# Side-chain swaps in a minibinder against BofC

Target, protein BofC from Bacillus subtilis: AEVEHYEPLQVHVQLEKVYLDGDVSIEHKHEKVFSMDDFWAAYAGWTLVEQKKGYVLFRKQMDDISPLSKVNGYIGVSDNGVISTFHGRPEPASEPIQSFFQIDLERLESHMQKNLLKGIPFRTKAEFEDVIEHMKTYSG

Starting minibinder, 75 residues: LMELIKRFFELIAKFKAASPEERPKIEKQIDEVYSQTMQAIKELEAQGKISPKEANFMKKMLMYFWLEFQVYAQN

This is the structural model for those sequences.
Amino acid sequence: AEVEHYEPLQVHVQLEKVYLDGDVSIEHKHEKVFSMDDFWAAYAGWTLVEQKKGYVLFRKQMDDISPLSKVNGYIGVSDNGVISTFHGRPEPASEPIQSFFQIDLERLESHMQKNLLKGIPFRTKAEFEDVIEHMKTYSG
Amino acid sequence: LMELIKRFFELIAKFKAASPEERPKIEKQIDEVYSQTMQAIKELEAQGKISPKEANFMKKMLMYFWLEFQVYAQN
Repeated sequence: AEVEHYEPLQVHVQLEKVYLDGDVSIEHKHEKVFSMDDFWAAYAGWTLVEQKKGYVLFRKQMDDISPLSKVNGYIGVSDNGVISTFHGRPEPASEPIQSFFQIDLERLESHMQKNLLKGIPFRTKAEFEDVIEHMKTYSG
Repeated sequence: LMELIKRFFELIAKFKAASPEERPKIEKQIDEVYSQTMQAIKELEAQGKISPKEANFMKKMLMYFWLEFQVYAQN
């Protein structure tokens, strides 16, 4: 009788969690795939973004702000009045995490403009959403 | 798209029946049709002919069978 020798398929799985503030956390795993039933179940809640031999990229949209933003997140403006998120207080050379929408700076009171230039801290999902929703009233 | 999916499974069946000498060529054909099918799904989604949810399901299903085939081919 034939001796059955099954080697599992080695797959590098890259996982991207995309957060509300635009940050992306990346995790790398090496999976041994003996059957697709177990693999399918493990990643049922994920979106397939990319694949090739030995590699898959999955992505999930998180309903939360990123862990880094929970300790050091700020909402400010990038060039031309674009509402953006930052890790750390925004400075002229700072790169935003994510840009969201342009606002009409002329509609903001002077102290609001100063606060945006300094960066408005957010530490929770609720704080993030409150600031974003408030700033949306000045879009357009 | 259905024609590509049909061809994909036809090639897998052909691979399973093939001699060791024939298998590398058939495996290359399977990989080519797999890539073409994935691209076709992406194009249908981009055109709005299938929803993102439908496209994700089809891609994961196709990936499932392609990985199953690779396990088979490796052993």

The site on BofC combines helix, strand and loop. The target's helical residues M36, F39, W40 and Y43 and its strand residues L9, V11, V33, L48, V56 and F58 offer largely nonpolar surface. Its polar and charged groups include D37, the stretch from Q51 to K53, and parts of the loop from H5 to P8.

The structures here are computed and nothing is measured, so every effect on binding should be read as a prediction. Each design makes one swap in the binder and is compared with the incumbent, the best design so far.

## Binder helices 2 and 3 and the C-terminus

The first design carries N56E, in helix 3. The starting binder cannot be placed reliably on BofC, so N56 has no assignable partners. The design ranks lower than the start, and its own placement is just as uncertain. The swap lengthens the side chain and adds a negative charge, but there are no dependable contacts to show which matters.

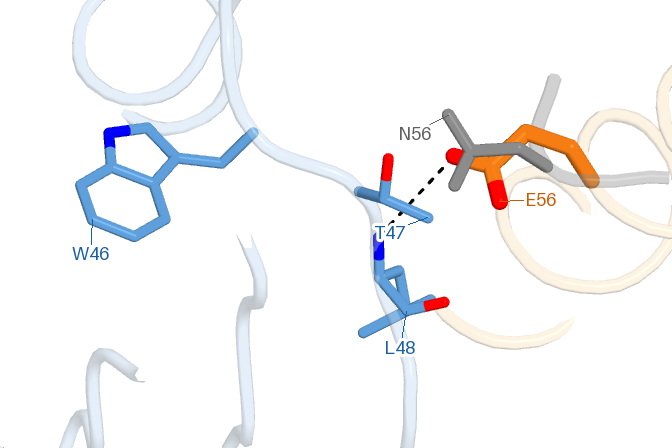
N56E, with the old side chain in gray, the new one in orange, and target residues W46, T47 and L48 in blue. Throughout, dashed lines are the polar contacts of just the one model drawn; some don't hold up in repeat predictions, and the text doesn't count them.

N75Y puts an aromatic ring in place of the small amide at the binder's last residue, whose contacts are likewise unknown. The result is a poorer predicted binder. No trustworthy pose emerges to explain the loss, and the swap is dropped.

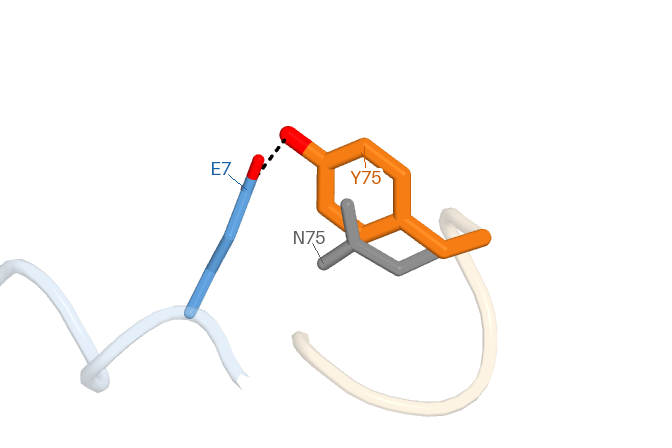
N75Y beside target E7, with the old binder laid onto the new pose.

In helix 2, Y34L exchanges a tyrosine with no established partner for a branched aliphatic residue. This design ranks slightly lower. Leucine gives up both the ring and the ability to form a side-chain hydrogen bond, though with the binding mode unresolved neither can be blamed.

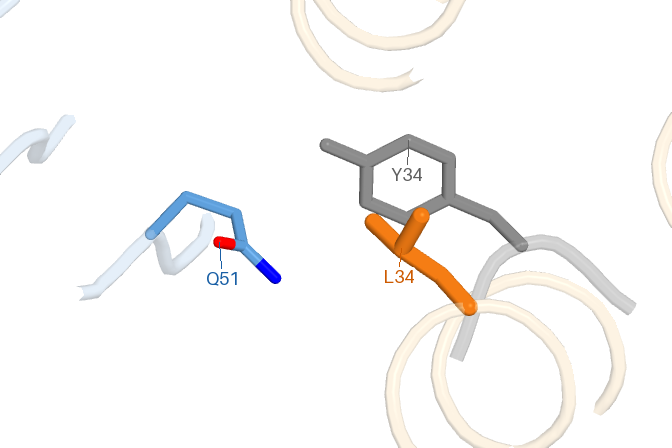
Y34L, shown with target Q51.

N75Q returns to the terminal asparagine, keeping its amide and adding a methylene. Predicted binding is essentially unchanged. The complex remains poorly defined, and the start stays the incumbent.

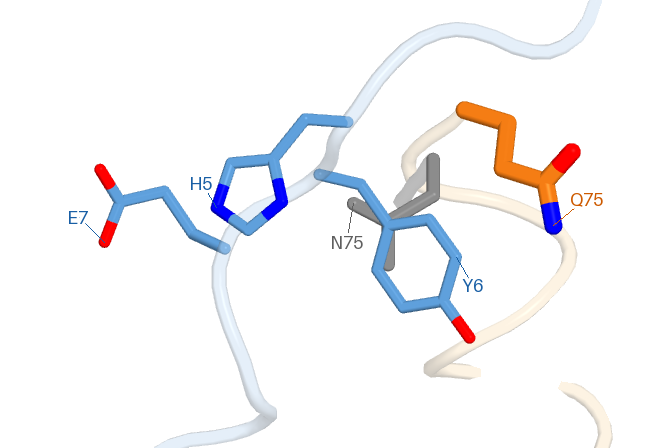
N75Q and target residues H5, Y6 and E7.

W66Y replaces a helix 3 tryptophan, whose partners are undetermined, with a smaller aromatic residue. The two designs rank about level, and W66 stays. Since neither has a settled position on the target, the tie says little about what this residue does at an interface.

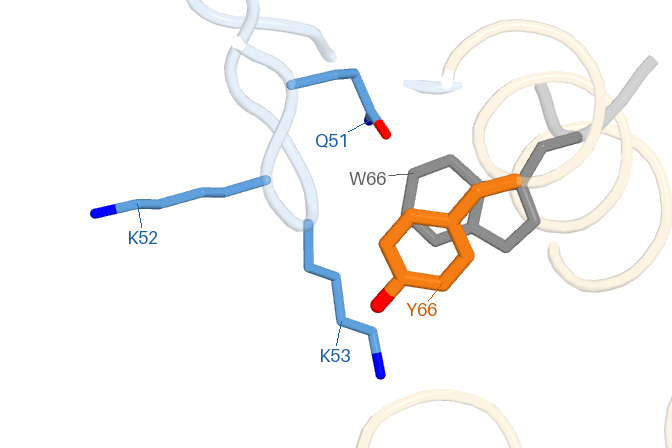
W66Y with target Q51, K52 and K53.

N75E trades the terminal amide, still without known contacts, for a carboxylate. It is predicted to bind worse, again with no reliable placement. Glutamine is tolerated here while glutamate and tyrosine are not, which suggests a preference for a neutral amide, although no contact confirms it.

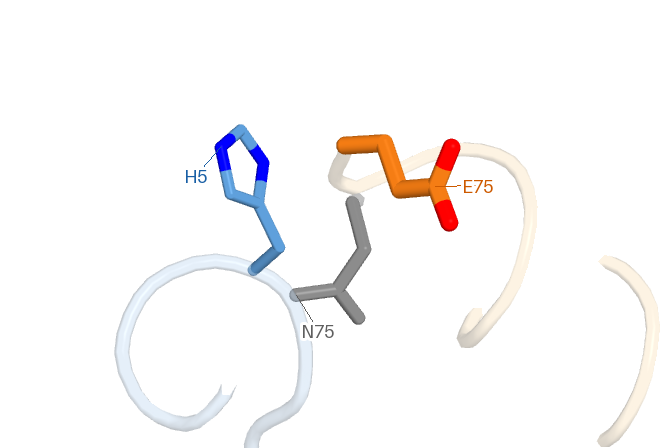
N75E near target H5, with the old binder superimposed on the new pose.

## Helix 3 and the target surface around L9 and M36

L67M replaces a branched leucine in helix 3, for which no contacts can be assigned, with a longer, more flexible side chain. The design is a far better predicted binder and becomes the incumbent. The complex now has a well-defined pose, in which M67 rests against target L9, M36 and F39. Methionine plausibly fits between these strand and helix residues in a way that leucine's forked end cannot. Both are hydrophobic, so shape and reach are the likely difference.

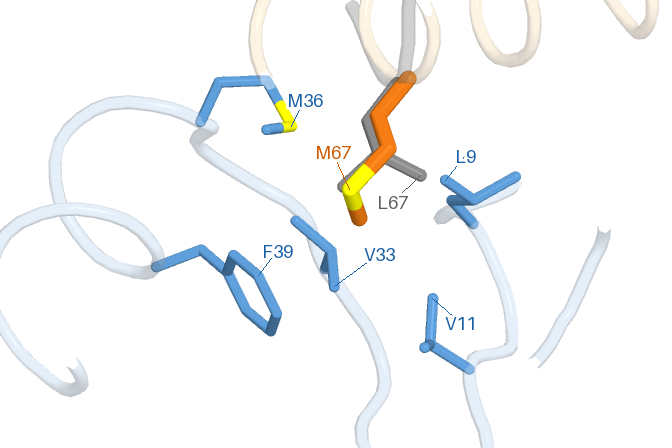
L67M among target residues L9, V11, V33, M36 and F39.

One helical turn along, V71M changes a valine that touches target Y6 and L9. This design ranks far higher, and the swap is carried forward with L67M. M71 keeps L9 and reaches target V33 and F34, though Y6 is no longer a partner in this model. Elsewhere, binder M63 gains contact with target F39. The longer side chain probably covers more nonpolar surface, and methionine also suits a helix better than valine does.

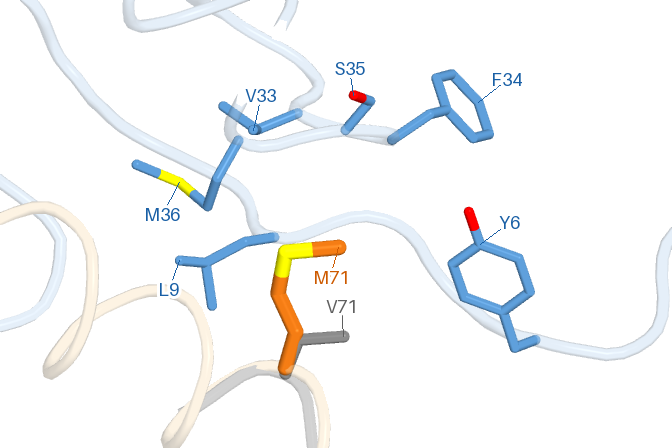
V71M with target Y6, L9, V33, F34, S35 and M36.

Y64F removes the hydroxyl from a helix 3 tyrosine that lies against target M36 and W40 and hydrogen-bonds to target D37. The design is predicted to bind worse, so Y64 is kept. F64 still meets M36 and W40, but the bond to D37 is gone. Binder M63, Q70 and M71 also lose their contacts with target F39, L9 and V33 respectively, while binder N56 gains a hydrogen bond to the backbone of target W46. The hydroxyl may both satisfy the carboxylate and help hold the helix in position.

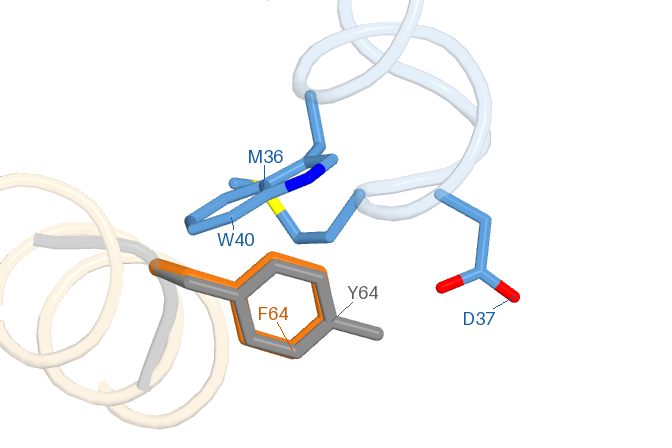
Y64F beside target M36, D37 and W40.

## Helix 3 between target K53 and L9

W66I puts a compact, β-branched residue where the incumbent's tryptophan spreads across target Q51, K52 and K53. It ranks lower and is not kept. I66 only grazes Q51, and the salt bridge from binder D31 to target K53 disappears. Binder M71 also leaves target V33, and binder N75 leaves target Y6. New packing of binder Y64 against target D37 and binder E68 against target M36 does not compensate. Isoleucine seems to offer neither the breadth to cover these long side chains nor a polar group to bond with them.

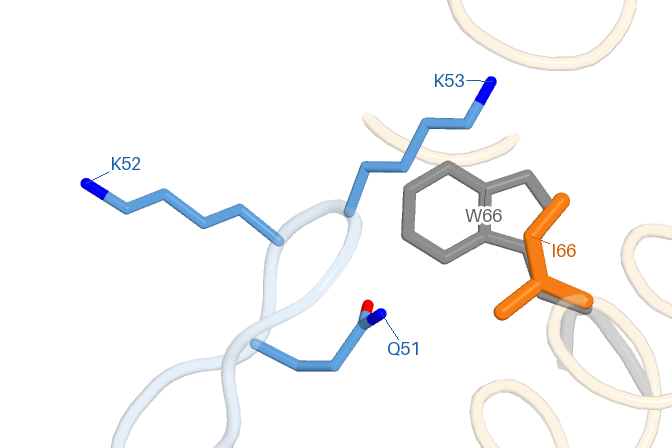
W66I and target residues Q51, K52 and K53.

M67W enlarges the methionine that, in the incumbent, contacts target L9, M36, F39 and Q51. The outcome is a far poorer predicted binder, and M67 stays. W67 keeps L9, M36 and F39, gives up Q51, and reaches target V11 and V56. However, binder M63 loses target F39 and F58, and binder E27 loses its salt bridge to target K53. The rigid indole probably makes room for itself at its neighbors' expense, so wider contact at one residue comes with a worse overall fit.

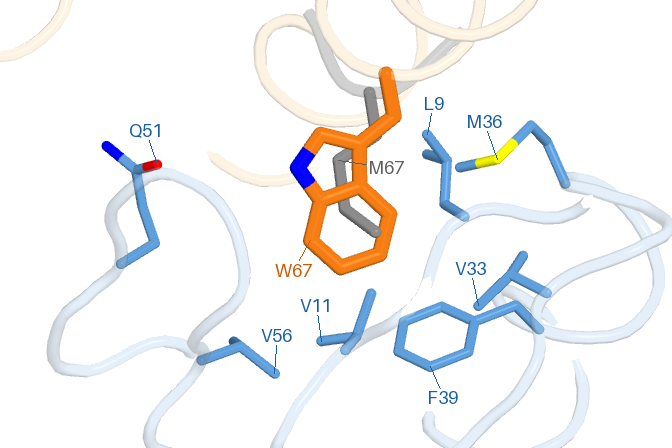
M67W among target L9, V11, V33, M36, F39, Q51 and V56.

W66E replaces the ring lying along target Q51, K52 and K53 with a flexible acidic side chain. The ranking hardly moves, and the incumbent keeps W66. E66 hydrogen-bonds to Q51, while binder E68 gains target M36 and binder M71 loses target V33. A polar bond, perhaps helped by negative charge near the target's lysines, appears to make up for the lost packing. This would fit the earlier results at this position: tyrosine keeps a ring, whereas isoleucine has neither ring nor polar group.

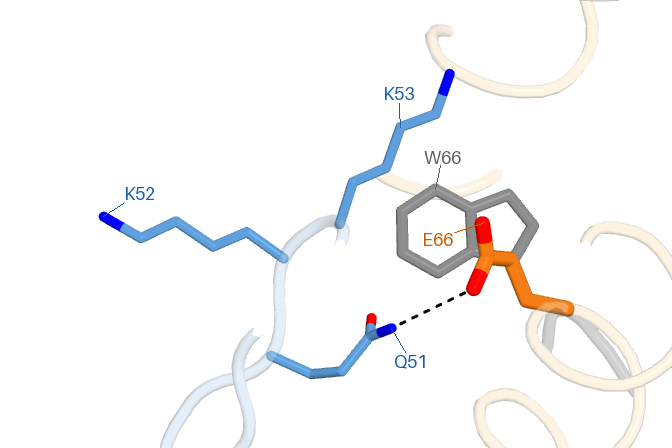
W66E, shown with target Q51, K52 and K53.

Q70N shortens by one methylene a glutamine that leans on target L9. This design is predicted to bind worse and is set aside. N70 still touches L9, and binder M71 loses target V33. That same loss accompanies W66E at no evident cost, so the contacts do not fully explain the result. Asparagine's weaker tendency to form a helix may contribute.

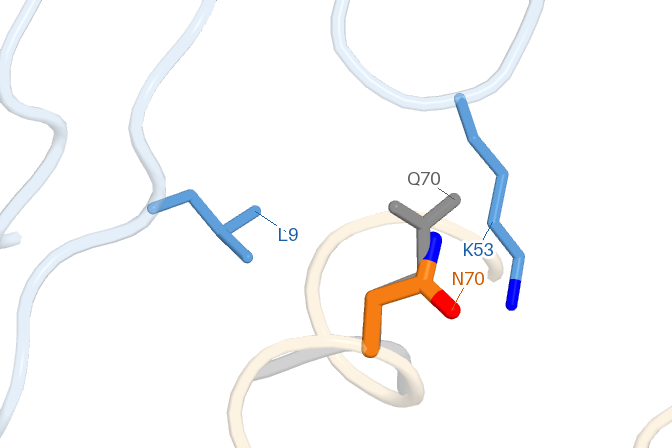
Q70N with target L9 and K53.

## Helix 2 and target Q51

Y34H puts a smaller polar ring in place of a tyrosine that hydrogen-bonds to target Q51. The design ranks higher and becomes the incumbent. H34 keeps a hydrogen bond to Q51 and also packs against it. Meanwhile, binder M67 gains target V11 and binder E68 gains target M36. The shorter side chain may let the binder settle closer while preserving the polar contact. Leucine is also smaller but cannot form that bond, which is consistent with its slightly lower rank, although that comparison involves the poorly placed starting design.

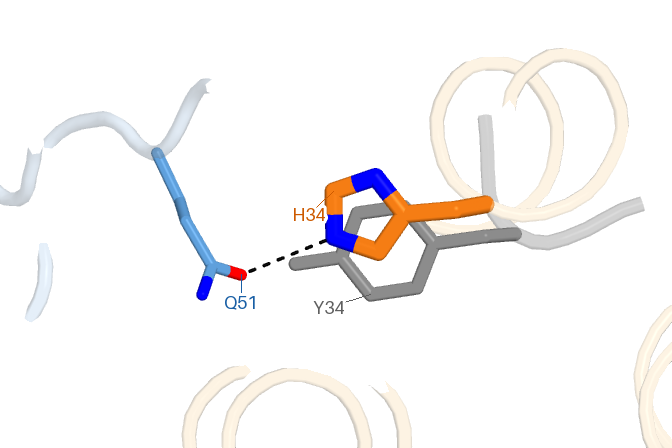
Y34H beside target Q51.

## The whole interface

The best design overall is Y34H+L67M+V71M, which ranks far higher than the start and has a confidently modeled interface.

Its sequence: LMELIKRFFELIAKFKAASPEERPKIEKQIDEVHSQTMQAIKELEAQGKISPKEANFMKKMLMYFWMEFQMYAQN

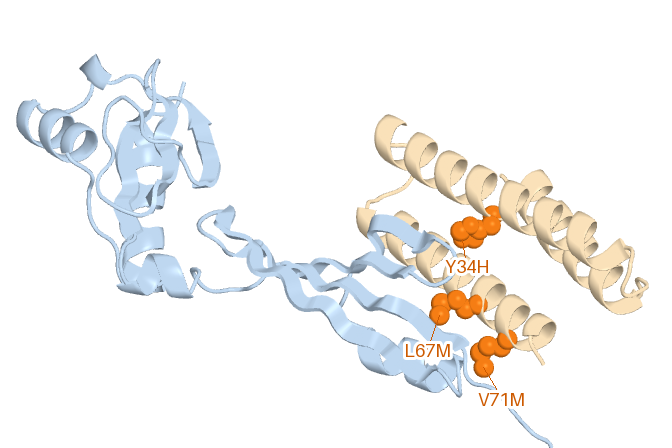
The final complex, with the target in pale blue, the binder in pale orange, and the side chains changed by Y34H+L67M+V71M as orange spheres.

The predictions favor a helix that lays flexible hydrophobic side chains across BofC's nonpolar surface. The largest gains come from binder M67, on target L9, V11, M36 and F39, and binder M71, on target Y6, L9, V33 and F34 in the final model. Binder M63 extends this patch to target F39, L48 and F58, and binder F57 and M61 cover target W40, though no swap tests these positions.

Around that core, the models prefer residues that combine packing with polar chemistry. Binder position 64 favors tyrosine, with its hydroxyl on target D37, and position 34 favors histidine against target Q51. Position 66 accepts either a broad ring along target Q51 to K53 or a glutamate bonded to Q51. Glutamine is preferred to asparagine at binder position 70. A neutral amide appears to suit position 75, where the final asparagine bonds to the backbone of target E7. The final model also has salt bridges from binder E27 and D31 to target K53, and hydrogen bonds from binder N56, K59, K60 and Q74 to the target backbone, whose separate contributions are unknown.

The predictions disfavor tryptophan's bulk at binder position 67, leucine there or valine at 71, loss of the hydroxyl at 64, and isoleucine at 66. On weaker evidence, from designs without a reliable pose, they also disfavor glutamate at 56 or 75, tyrosine at 75 and, slightly, leucine at 34.